A lysine on a strand of sperm-specific class P protein 34, from Rhabditida, offers a binder both a charged tip and a long hydrocarbon stem. The starting antibody Fv surrounds it with a glutamate, a leucine and a phenylalanine. All structures and changes in binding described here come from calculation, not experiment.

The target sequence, possibly one domain of the protein: MINVDPPTGNYPATGGNSTHNITSESDSRLAFKVKSSNNEHYRVRPVYGFVDAKGKSKLDINRLPGPPKEDKIVIQYAEVPAEETDPMAPFKAGAQQGEIIVKLIAA

The starting heavy and light chains: VH: EVQLQQSGPELVKPGASVKVSCKASGYRSTIFNIYWVKQNHGESLEWIAYIRSLNGEAFYNQKFQGKATVTLDKSSSTAFMHLNSLTSEDSAVYYCARFIFDGSFWGQGTLVTVSA VL: QAVVTQESALTTSPGETVTLTCRSSTGSIATDYFPNWVQEKPDHLFSGLIGVLNERMPGVPARFSGSLTGDKAVLTITGAQTEDEAIYFCALRTNKYAVFGGGTKLTVL

A model of the two together, with the target as the first chain:
């Protein structure tokens, strides 16, 4: 239901940035949560957010200097009511309706 | 705190069909994505299918294409797996499972016995 | 589809550290899959242990840990206990399918 474009982040091991579009094909508003397999060398913004029904949202990834490695970002998502203002709320309740991987390649 | 409650055991004849149910409890507004798994003779696990709760889209292991059909009733938070044209090779324990970020939750299993 | 390979059986003793491995025939576990570890105890009692990014499920003892080493998913039991005698399955998932390993029967003597 959610897609990410581009589906891969490529970076010099010495550092770089990428921007990805989170695109929803769902008829429901979704909240999302972003986690990295390598918190030492990657920063993400935002960590929590919303994507409107049939909408898109931006995800920014920053690679910090470190050794070459393959890693991933996992984006967890769940439906939220239209009036929800806290993107963390469904995840505090343990909701999960899917996840998607963004590959991270540093060379 | 998330529980998956499966329907009871089935004893059926070859050529029959069965429908296994999997009711989710916990998060009130939605059922989560459900995986269906076959366990042969209490040993190996085979993934059968998975169904997404957002849109009802189902994905099948090629081996079970045509054998299994999975559906989801969001209003009752219940997933279903229908197995058709049963043979003795279909005798197994069938599980529903929910995979979450931190791990997985499993139903108690449904024994299906196909006996002439 | 990937073929997921695990040791068929391992034997350890109480207090020992034991490692179980999970390998995919295709792709990279680091980038292509959501690895999961599941324990089966007698009478078909399945319990999730380790999820995506090696997060431990709530209530799972700290002696269980997951890692990724040399393109293998690894489950480590540090200080094995007799109650850890079980079958351990590795599952590699994507957003469309899952593949289970053959399971590792762990004996604790």

Numbering runs sequentially along each chain, and antibody residues are always marked heavy or light. The lysine is target K35, which shares a strand surface with target K72, V74, Q76, E99 and K103. The light chain covers much of this surface, while the heavy chain also reaches the target loop around Q96.

The first design substitutes F to W at heavy position 32 and D to L at light position 32, and is predicted to bind worse. The larger heavy-chain ring trades contact with target Q96 for target A95 and Q97, hydrogen bonding to the A95 backbone. Light D32 forms a salt bridge with target K103, whereas leucine finds no lasting partner. Backbone hydrogen bonds from heavy F101 and light Y33 also disappear. Neither substitution can be blamed alone, and the starting design stays.

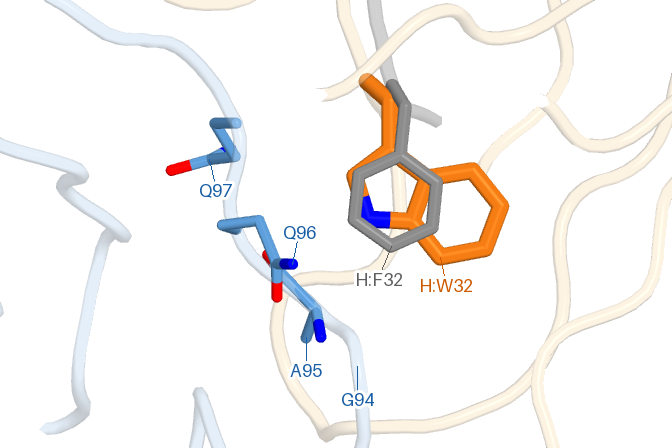
F to W at heavy position 32 near target A95, Q96 and Q97, with the old side chain gray, the new one orange and the target blue. Here and below, any dashes link polar atoms that lie close in one sampled model; the text goes by what most predictions agree on, which may be fewer bonds.

The calculation disfavors S to R at heavy position 53. Serine hydrogen bonds to target Q97; arginine lies against that residue and reaches target E79 for a salt bridge. The antibody shifts, however, and heavy F101 loses its backbone hydrogen bond to target Q96. Accommodating the long side chain may cost more than the charge pair returns.

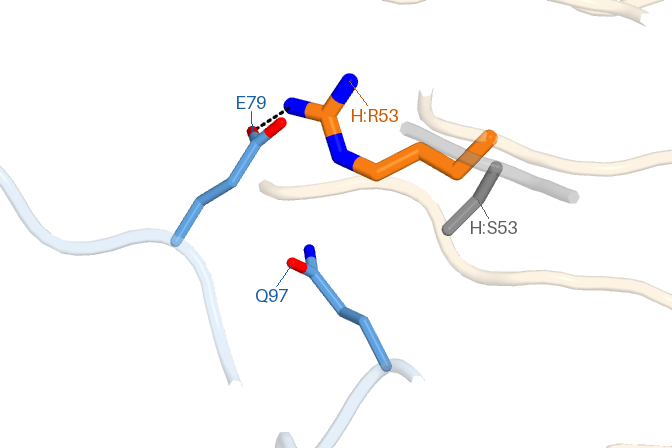
S to R at heavy position 53, with target E79 and Q97.

With D to E at heavy position 102, the design is predicted to bind better and becomes the best design so far. Aspartate has no consistent target contact, and glutamate only grazes target Q96, so these contacts do not explain the gain. Later models show heavy E102 pairing with target K35, which suggests that the extra methylene brings the charge within useful reach.

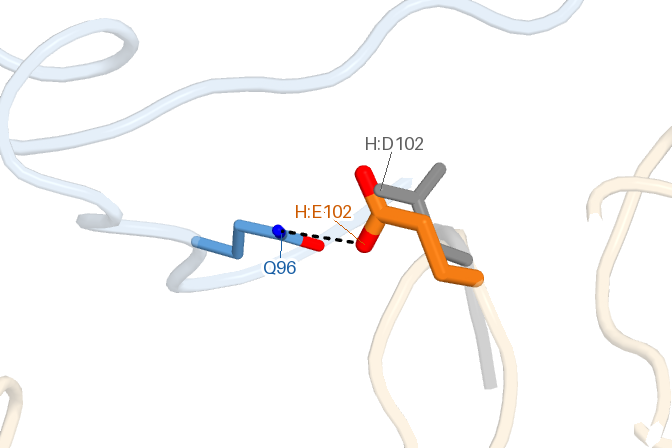
D to E at heavy position 102, with target Q96.

Substituting F to T at heavy position 101 is favored by the calculation and is carried forward. Phenylalanine rests against target K35, V74 and Q76, with a backbone hydrogen bond to target Q96. Threonine gives up the lysine contact, keeps the rest, and adds hydrogen bonds to target Q76, Q96 and E99. A methyl beside a hydroxyl seems well matched to a spot where a valine sits among polar side chains.

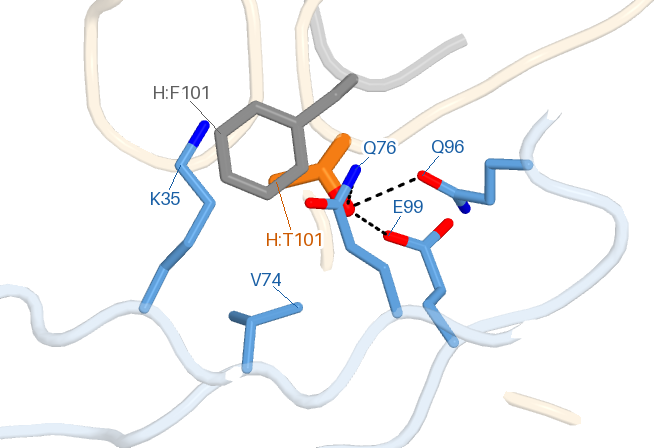
F to T at heavy position 101, with target K35, V74, Q76, Q96 and E99.

A design with L to P at light position 53 is predicted to bind far worse. In CDR-L2, this leucine spreads across target K35, S36, S37, K72 and V74. Proline merely brushes target K35 and S37, and heavy T101 loses touch with target V74. The short ring probably leaves the patch uncovered, and it may also constrain the loop.

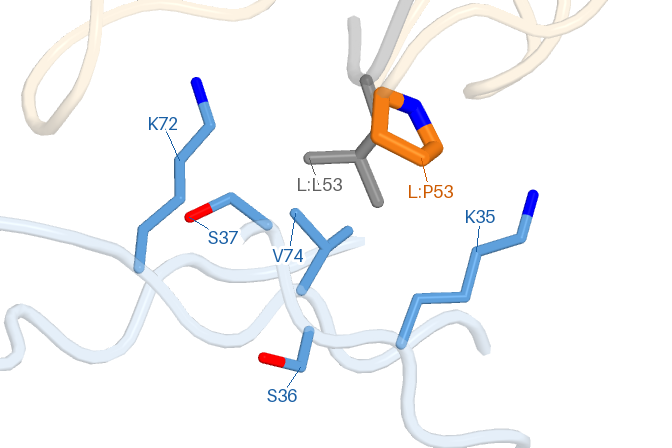
L to P at light position 53, with target K35, S36, S37, K72 and V74.

Together, N to R at heavy position 55 and F to N at heavy position 99 are strongly disfavored. Arginine retains little of the asparagine's contact with target M1. Heavy F99 only skims target Q96 and E99, and its replacement gains a hydrogen bond to Q96. Yet the antibody moves, and heavy I31 and R98 lose hydrogen bonds to target Q97 and G94, respectively. The phenylalanine may support CDR-H3 from within, though the two effects cannot be separated.

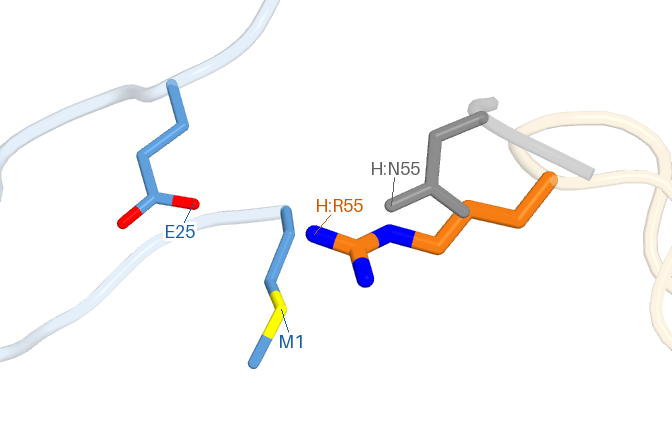
N to R at heavy position 55, with target M1 and E25.

The next design combines A to L at light position 30 with P to V at light position 35. It is predicted to bind better, and both substitutions enter the best design so far. Leucine preserves the alanine's backbone hydrogen bond to target K72 and adds contact with target E70. Valine makes no stable target contact, where proline had a marginal one with K72. Added surface or a resettled CDR-L1 could be responsible, and neither substitution is tested alone.

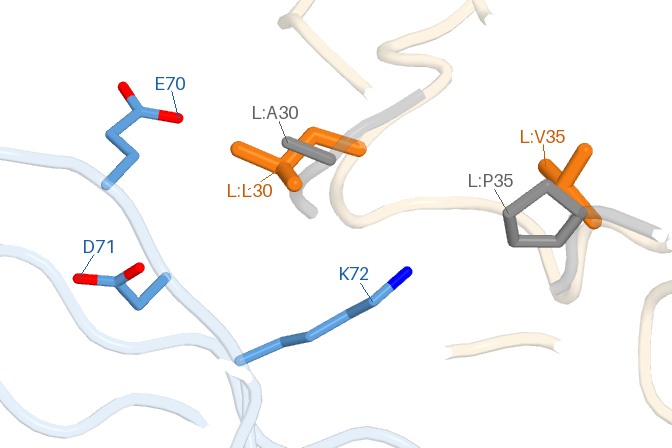
A to L at light position 30 and P to V at light position 35, with target E70, D71 and K72.

For D to Y at light position 32, predicted binding is about the same, so aspartate stays. The salt bridge to target K103 gives way to a glancing contact with target I101. That charge pair appears dispensable, perhaps because water competes well for both partners.

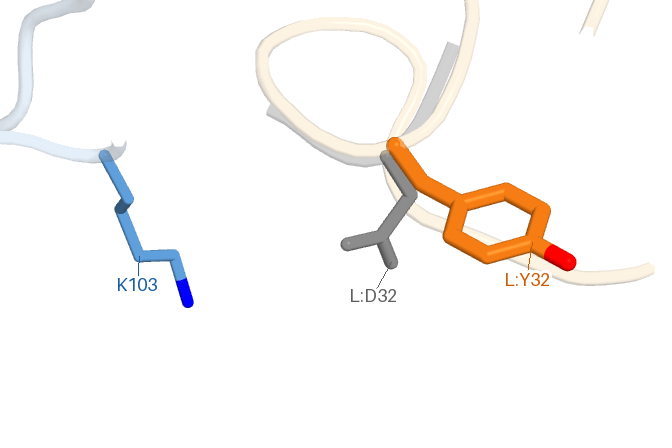
D to Y at light position 32, with target K103.

Substituting T to I at heavy position 101 along with Y to L at light position 33 gives a design predicted to bind far worse. Isoleucine touches target K35, V74, Q76 and E99 but has none of the threonine's hydrogen bonds. The light-chain leucine replaces faint contacts with target K72 and I101 by a backbone hydrogen bond to K72. Losing the hydroxyl is a plausible cause, consistent with threonine's advantage over phenylalanine, but the light substitution may contribute.

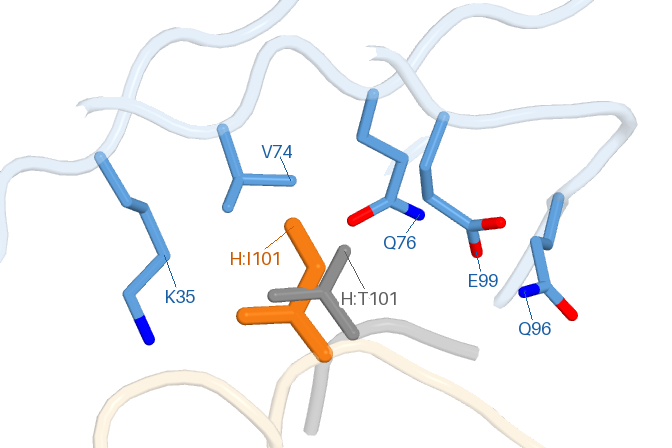
T to I at heavy position 101, with target K35, V74, Q76, Q96 and E99.

The calculation is essentially indifferent to Y to F at light position 33, which is not retained. Either ring sits just within reach of target K72 and I101, so the tyrosine hydroxyl seems to add little.

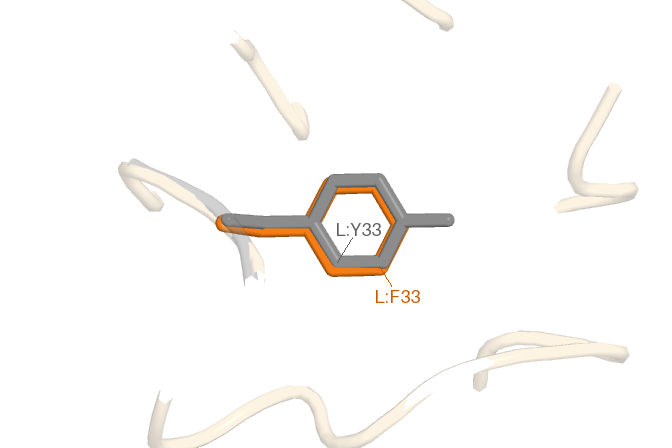
Y to F at light position 33, with no target residue near enough to be drawn.

I to K at heavy position 31 leaves predicted binding roughly unchanged, and isoleucine stays. It has only a faint contact with target Q97, whereas lysine lies along Q97, forms a salt bridge with target E79 and bonds backbone to backbone with target Q96. Meanwhile heavy Y27 and F32 lose target A95, and heavy R98 loses its bond to the Q96 backbone. The gains and losses may cancel.

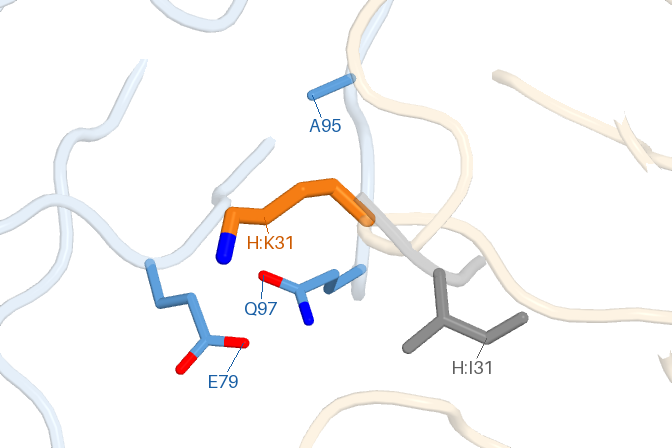
I to K at heavy position 31, with target E79, A95 and Q97.

A design pairing Y to I at heavy position 27 with N to W at light position 95 is predicted to bind worse. The tyrosine covers target A93 and A95, while isoleucine scarcely reaches target A93 and G94. Tryptophan exchanges the asparagine's weak contact with target E99 for contact with target M1. A broad ring may suit the small alanines better, although this design does not isolate that effect.

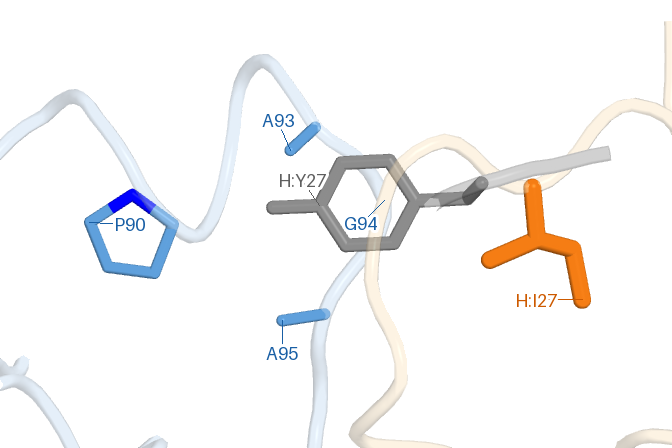
Y to I at heavy position 27, with target P90, A93, G94 and A95.

L to D at light position 53 is disfavored by the calculation. Aspartate makes a salt bridge with target K35 but abandons the rest of the leucine's patch, and light E55 loses its own bridge to that lysine. The new charge pair apparently just displaces an existing one, at the price of nonpolar cover.

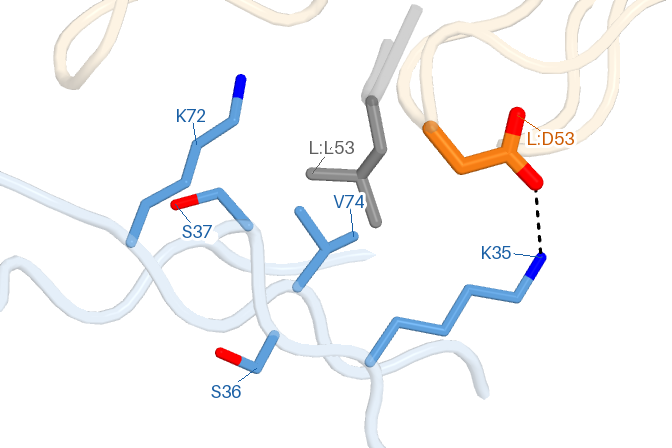
L to D at light position 53, with target K35, S36, S37, K72 and V74.

With L to Y at light position 53, the design is predicted to bind worse. Tyrosine keeps the leucine's contacts except target K72 and hydrogen bonds to the backbone of target K35 and V74. However, heavy T101 loses target V74, and heavy E102 loses its salt bridge with target K35. The larger ring may crowd its heavy-chain neighbors.

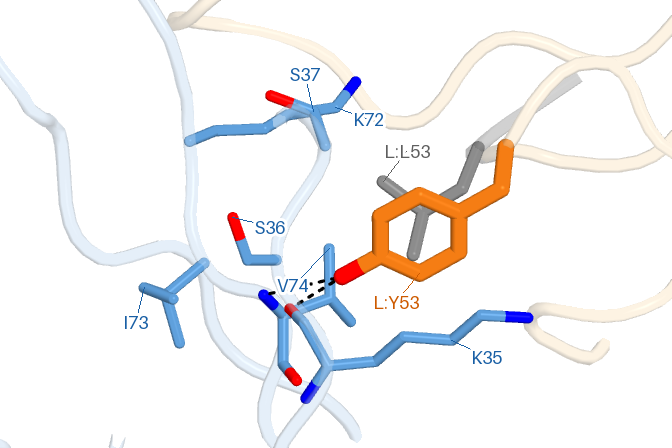
L to Y at light position 53, with target K35, S36, S37, K72 and V74.

Combining L to A at light position 53 with E to L at light position 55 lowers predicted binding sharply. Alanine holds none of the leucine's contacts, and the new leucine touches target K35 without the glutamate's salt bridge. Heavy E102 switches from target K35 to K33, and heavy T101 loses its packing against target V74 and Q76. Both the uncovered patch and the unpaired lysine probably matter, in unknown proportions.

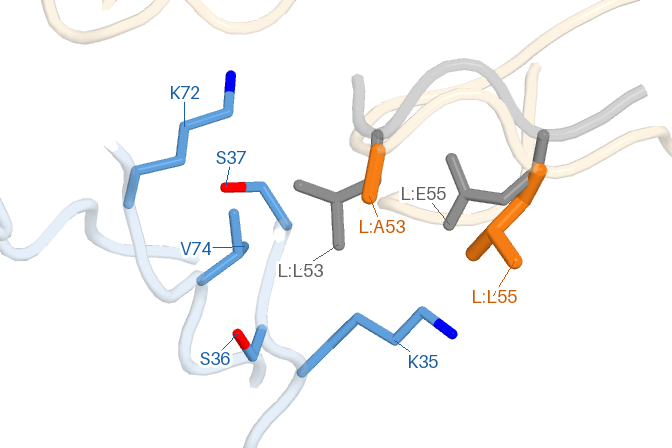
L to A at light position 53 and E to L at light position 55, with target K35, S36, S37, K72 and V74.

The best design overall carries heavy E102 and T101 with light L30 and V35. It is predicted to bind far better than the start, and its interface is modelled with confidence.

Its sequences: VH: EVQLQQSGPELVKPGASVKVSCKASGYRSTIFNIYWVKQNHGESLEWIAYIRSLNGEAFYNQKFQGKATVTLDKSSSTAFMHLNSLTSEDSAVYYCARFITEGSFWGQGTLVTVSA VL: QAVVTQESALTTSPGETVTLTCRSSTGSILTDYFVNWVQEKPDHLFSGLIGVLNERMPGVPARFSGSLTGDKAVLTITGAQTEDEAIYFCALRTNKYAVFGGGTKLTVL

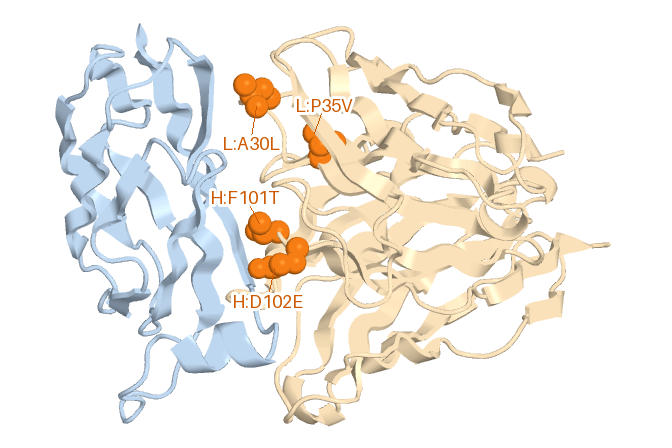
The final complex, with the target pale blue, the antibody pale orange and the side chains that differ from the start as orange spheres.

The predictions favor a binder built around target K35, V74 and their polar neighbors. Light position 53 wants a medium nonpolar side chain, with leucine preferred to every shorter, charged or aromatic alternative tried. Heavy position 101 wants a small hydroxyl-bearing residue that can touch target V74 while bonding to target Q96 and E99. Glutamates at heavy 102 and light 55 pair with target K35, and the former also bonds to target Q76.

Toward the edges, the calculation favors light L30 and V35 as a pair and, less certainly, keeping heavy Y27 over the target's alanines and heavy F99 in CDR-H3. Heavy 31 and light 32 and 33 each tolerate a substitution. What the predictions discourage is uncovering the patch under light L53, or adding bulk or charge that disturbs neighboring contacts: the new salt bridges to target E79 and K35 from heavy 31, heavy 53 and light 53 bring no predicted gain.